The target was a YbhB/YbcL family Raf kinase inhibitor-like protein: MSFELKSSAFGEGQNIPKKYSCEGSDSSPDFSWGQPPAGTQEFVLIADDPDAPAGTWVHWVLYGIPGERRSLPEGISKGDQVSDGGVQGKNSFGFNGYGGPCPPHGKPHRYFFKLYALSKHLQATSPGMSKEQLLAAIQGAVLGETQLMGTFAR

The starting design was a 76-residue minibinder: SLAADLRRALREDGEYAPPRVFKRFLRDKAAEIRRHGISDAELDDFLRFFERRYAGYKEVDLSAALEFFIAFMGVQ

The site consisted mostly of target loops. Target W57, on a strand, joined F93, F95, C22 and C102 in offering nonpolar surface, with charges supplied by E23, D26, K78, K90 and R154. The binder met them mainly through helices 3 and 4 and the loop between. All structures, and all verdicts on whether binding rose, fell or held, came from computation rather than experiment. Each mutant was compared with its parent, the best design up to that point.

## Mutant 1: A71H

Binder A71, in helix 4, rested against target W57. Mutation to histidine gave a large predicted gain. H71 kept that contact and added a hydrogen bond to the backbone of target C102, suggesting that its ring could both fill space and reach a polar partner unavailable to alanine. A71H was carried forward.

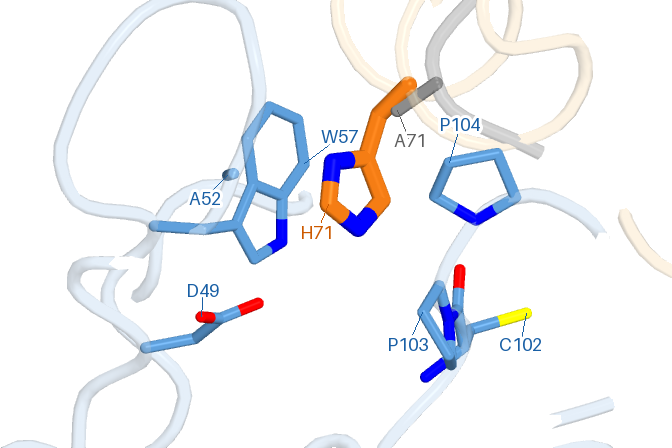
A71H near target W57 and C102, with the old side chain gray, the new one orange and target residues blue. Throughout, dashed lines are the polar contacts of just the one model drawn; the text counts only contacts that most of the models share.

## Mutant 2: F49H

In helix 3, binder F49 lay against target C22. The histidine mutant scored far above the parent and replaced it. H49 still touched C22 and also hydrogen-bonded to target E23. A polar ring probably suited this acidic neighbor better than a purely hydrocarbon one.

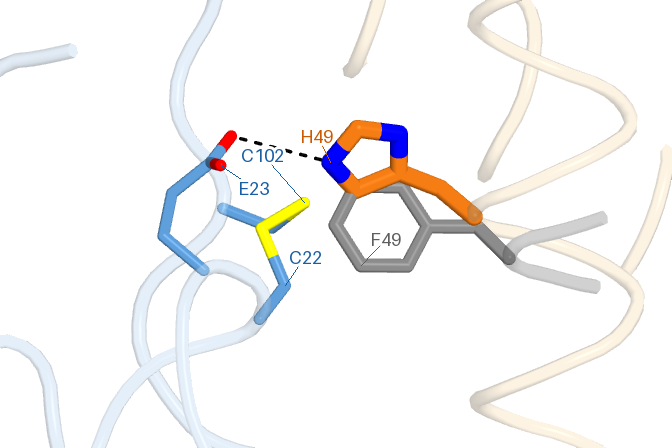
F49H beside target C22 and E23.

## Mutant 3: E67L and F68M

Both helix 4 residues touched target W57, and binder F68 also reached target F93 and C102. Predicted affinity decreased sharply with the double mutation. L67 stayed against W57, but M68 retained only F93. Losing the bridging ring was a plausible cause, although the two effects were not separated.

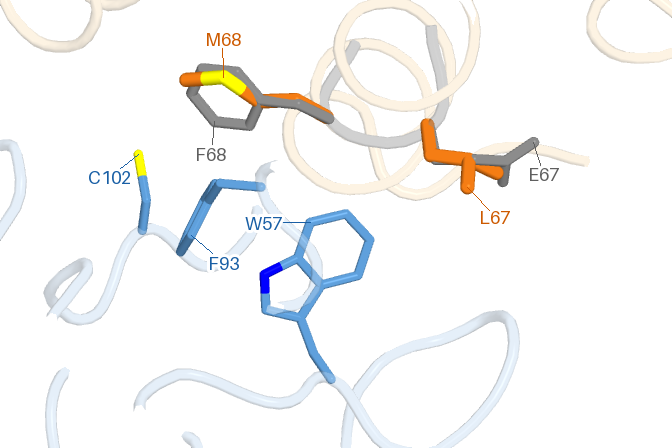
E67L and F68M with target W57, F93 and C102.

## Mutant 4: Y57P and H71S

Binder loop residue Y57 leaned on target F95, while H71 touched target A52 and W57 and bonded to the C102 backbone. This mutant greatly underperformed in silico. P57 still met F95, but S71 kept only W57. Serine was probably too short to replace histidine, and proline may also have strained the loop.

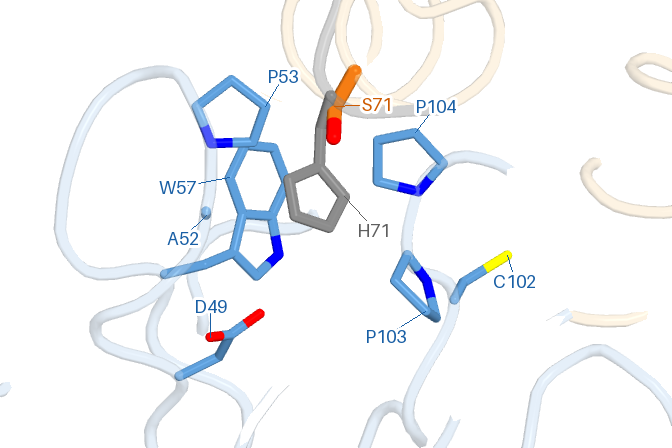
H71S near target A52, W57 and C102.

## Mutant 5: R52K

Binder R52, in helix 3, donated a hydrogen bond to the backbone of target C22. Lysine was predicted to be neutral, and the parent stayed. K52 preserved the bond and added another to the target G24 backbone, so either basic side chain apparently sufficed.

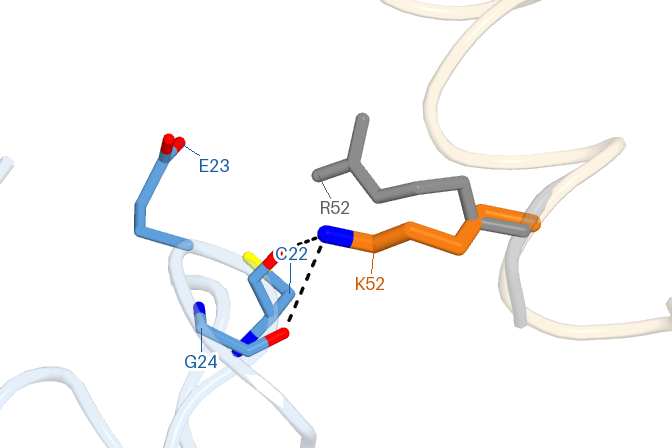
R52K beside target C22, E23 and G24.

## Mutant 6: A64N and F72I

In helix 4, A64 only grazed target S92, F93 and G94, whereas F72 packed against target C102 and R154. Together the mutations produced a large predicted loss. N64 met G94 and I72 kept the old partners, but elsewhere the hydrogen bonds from binder H49 to target E23 and binder Y16 to target K90 gave way, while new ones formed to the target backbone. Either mutation may have shifted how the binder sat.

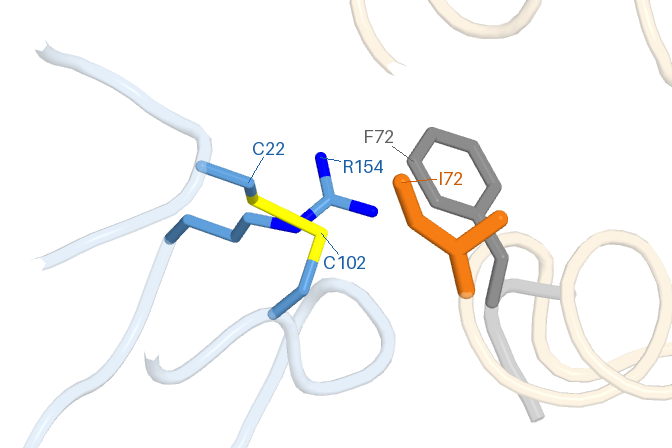
F72I with target C22, C102 and R154.

## Mutant 7: Y54F

Binder Y54, in helix 3, contacted target F93 and F95 and hydrogen-bonded to the F93 backbone. Phenylalanine scored level with the parent and was not kept. F54 touched only F95, while binder D61 gained a salt bridge to target K90. The hydroxyl therefore seemed dispensable.

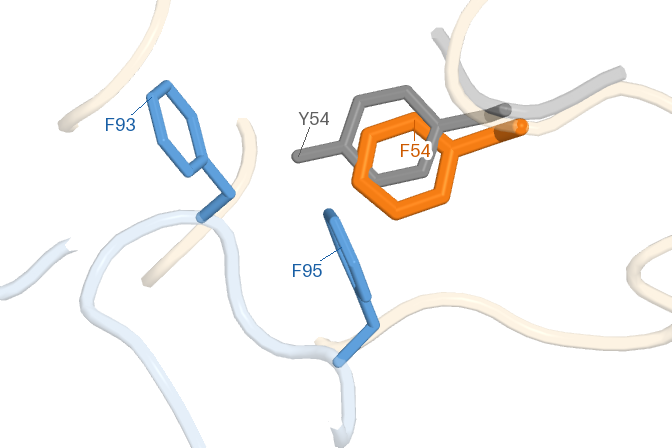
Y54F beside target F93 and F95.

## Mutant 8: F68L

Binder F68 spanned target W57, F93 and C102. Leucine alone was predicted to be strongly deleterious. L68 no longer reached C102, and binder R53 lost its contacts with target G99 and G100. Hydrophobicity was evidently not enough, and the size and flat shape of the ring probably mattered.

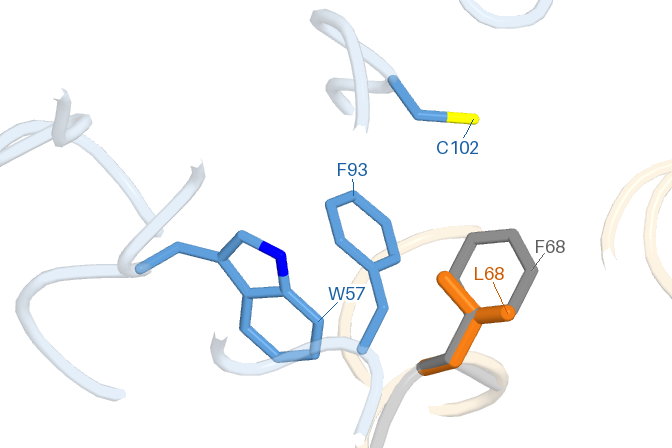
F68L among target W57, F93 and C102.

## Mutant 9: D45E and E67K

Binder D45, in helix 3, lay just within reach of target H105 and R154, and E67 rested on target W57. Predicted affinity was essentially unchanged, so neither mutation was retained. E45 formed a hydrogen bond to H105 and a salt bridge to R154, but approached target E23, whose like charge may have offset them. K67 still touched W57 despite the charge reversal.

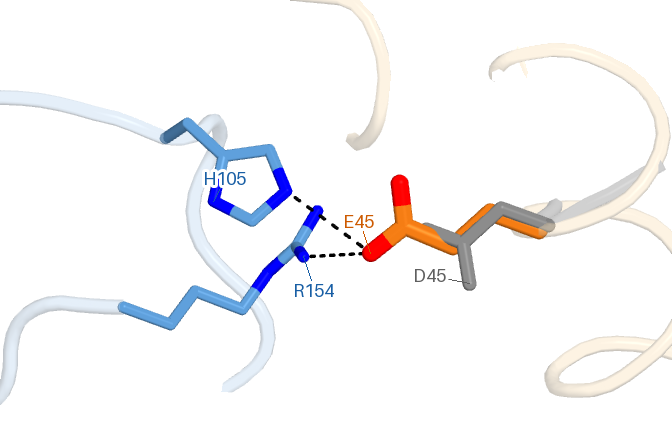
D45E near target H105 and R154.

## Mutant 10: Y57R

Binder Y57 contacted target F95 from the loop. Arginine brought neither a predicted gain nor a loss, leaving the parent in place. R57 also lay against F95, presumably using the hydrocarbon part of its long side chain in place of the ring.

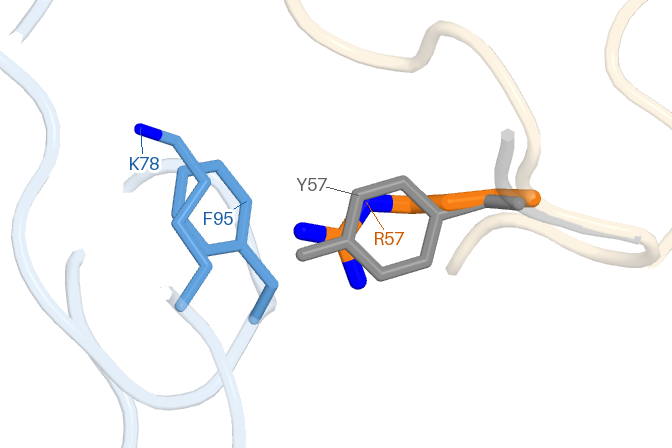
Y57R with target K78 and F95.

## Mutant 11: F72D

Binder F72 covered target C102 and R154, and its backbone hydrogen-bonded to R154. The aspartate mutant scored far below the parent. D72 gained a salt bridge with R154 but lost the packing on both residues, and binder F68 came away from target W57. The charge pair apparently could not repay the lost nonpolar contact.

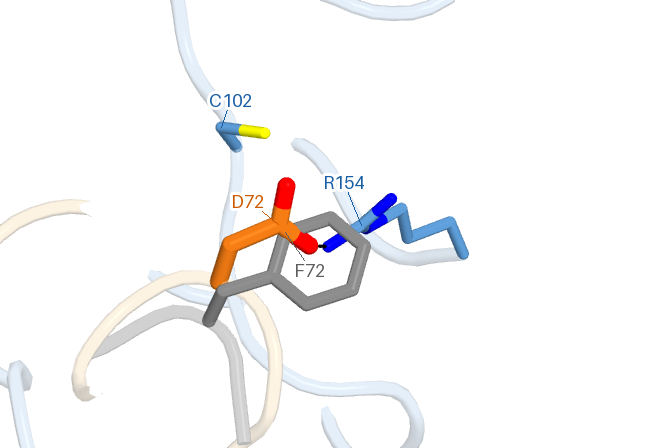
F72D beside target C102 and R154.

## Mutant 12: R53K and Y57M

Binder R53, in helix 3, paired with target D26, touched F93, F95 and G99, and bonded to the G100 backbone. Binder Y57 touched target F95. The double mutant outperformed the parent in silico, and both mutations were carried forward. K53 kept the polar contacts and packed against D26 instead of G99, M57 reached target K78 as well as F95, and binder D61 paired with target K90. The flexible side chains may have fitted more closely, but neither could be credited alone.

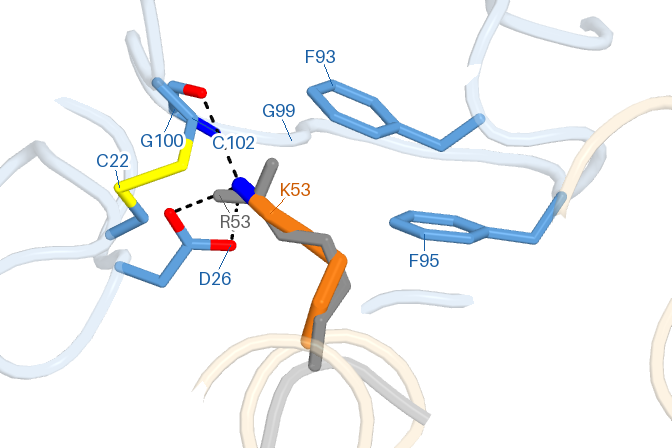
R53K among target D26, F93, F95 and G100.

## Mutant 13: F68R

In the new parent, binder F68 still bridged target W57, F93 and C102. Arginine caused a steep decrease in predicted affinity. Like leucine, R68 met both aromatic residues but missed C102, and its charge was probably unwelcome in these nonpolar surroundings.

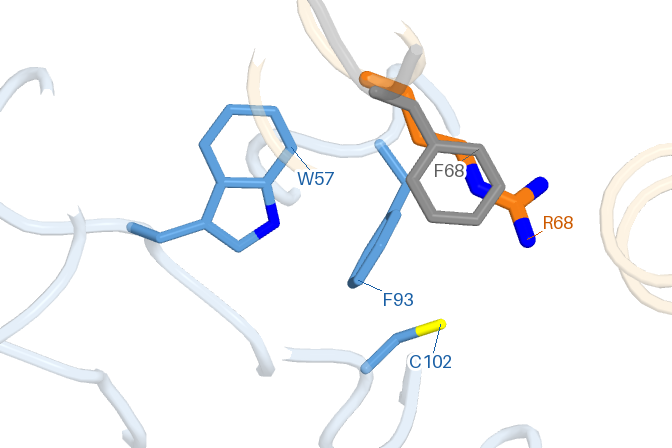
F68R with target W57, F93 and C102.

## Mutant 14: A64Y

Binder A64 made only glancing contact with target S92, F93 and G94. Tyrosine was predicted to be neutral and was not adopted. Y64 packed against all three and target K90, but binder D61 lost its salt bridge to K90, perhaps cancelling the benefit.

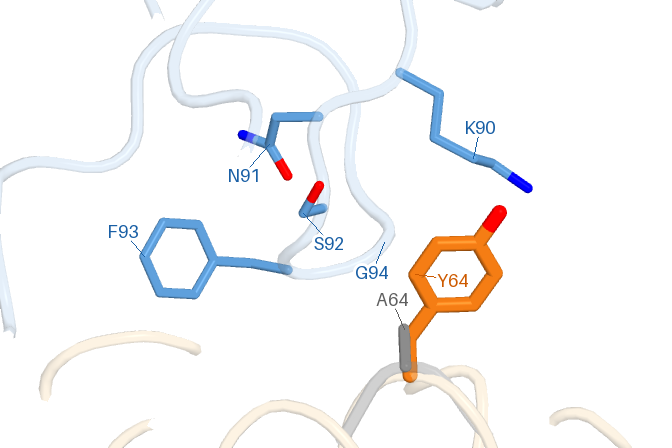
A64Y along target K90, S92, F93 and G94.

## Mutant 15: F72R

The ring of binder F72 lay on target C102 and R154. With arginine there, the mutant scored about the same as the parent, which was retained. R72 preserved both contacts and formed a salt bridge with target E23, though it sat near the positive R154. Unlike aspartate, it seemed long enough to supply the packing.

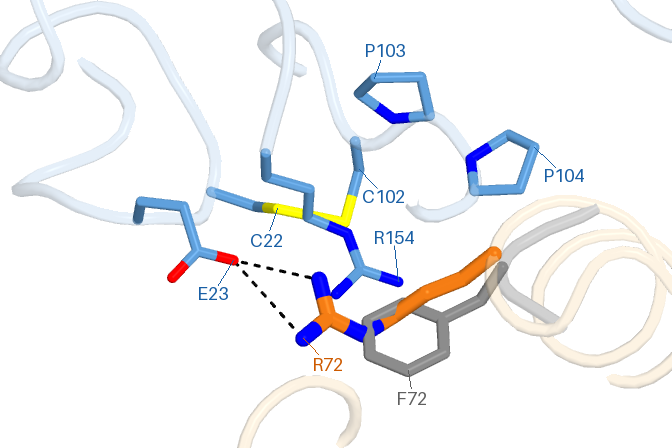
F72R near target E23, C102 and R154.

## Mutant 16: Y16L

Binder Y16 hydrogen-bonded to target K90 from a loop. Leucine left predicted affinity about where it was, and the parent stood. L16 had no stable target contact, and the salt bridge from binder D61 to K90 also disappeared, suggesting that K90 contributed little.

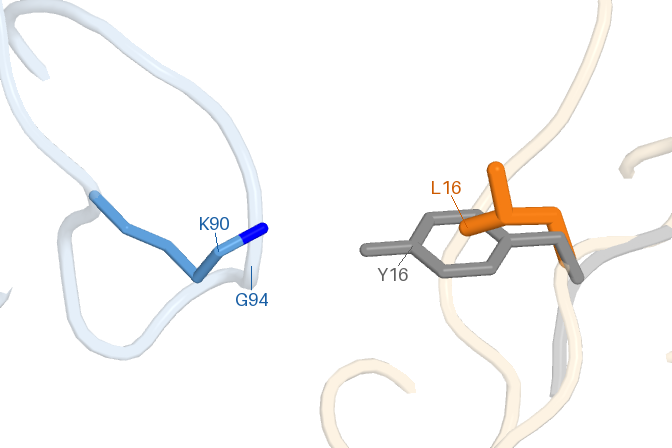
Y16L with target K90 and G94.

## Mutant 17: M57F

Binder M57 sat against target K78 and F95. The phenylalanine mutant matched the parent in silico and was not carried forward. F57 touched the same pair, so an aromatic ring appeared to offer no advantage.

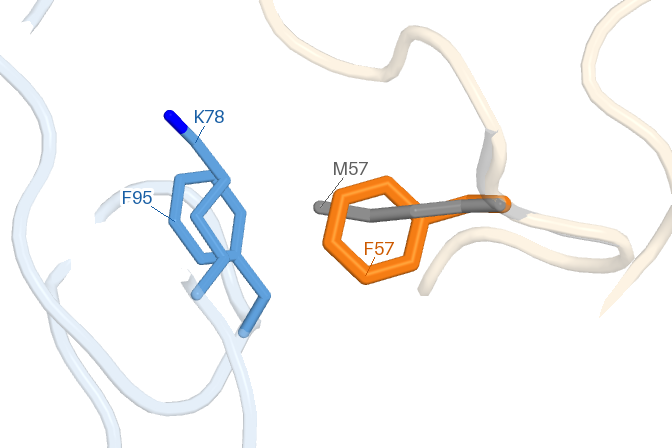
M57F beside target K78 and F95.

## Mutant 18: Y54T and A64T

Binder Y54 engaged target F93 and F95, while A64 skimmed the loop around F93. The two threonines gave a predicted loss. T64 packed against F93, but T54 made no lasting target contact. Since Y54F had been tolerated, removal of the ring was a likely cause, although A64T was never tested alone.

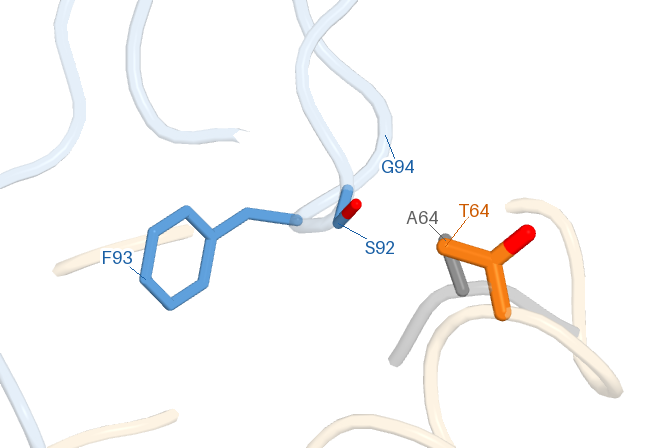
A64T near target S92, F93 and G94.

## The final design

The best design, mutant 12, combined F49H, R53K, Y57M and A71H and scored far above the start: SLAADLRRALREDGEYAPPRVFKRFLRDKAAEIRRHGISDAELDDFLRHFERKYAGMKEVDLSAALEFFIHFMGVQ

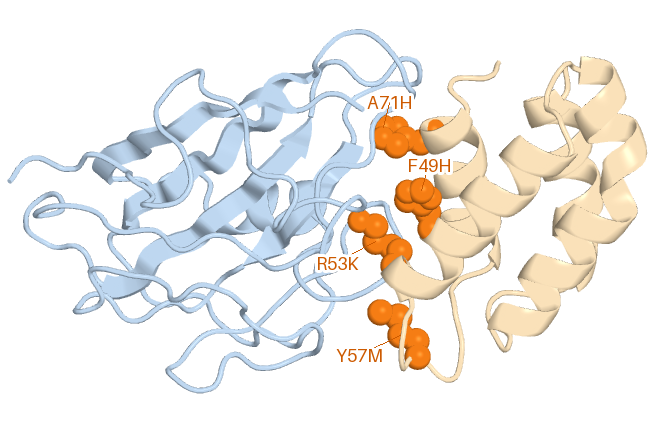
The final complex, with the target pale blue, the binder pale orange and side chains that differ from the start as orange spheres.

The predictions favored histidine at binder positions 49 and 71, where each ring combined packing with a hydrogen bond, to target E23 and the C102 backbone respectively. They also favored phenylalanine at 68, spanning target W57, F93 and C102, and a large side chain at 72, phenylalanine or arginine, against target C102 and R154. Lysine at 53, facing target D26, was preferred together with methionine at 57, and an aromatic ring at 54 probably helped. Binder positions 16, 45, 52, 57, 64 and 67 each tolerated at least one substitution.

The clearest things to avoid were leucine or arginine at 68 and aspartate at 72. Methionine at 68, serine at 71, isoleucine at 72, proline at 57 and threonine at 54 were suspect, but appeared only in double mutants. Overall, the predictions favored new polar contacts only where the packing around them was preserved.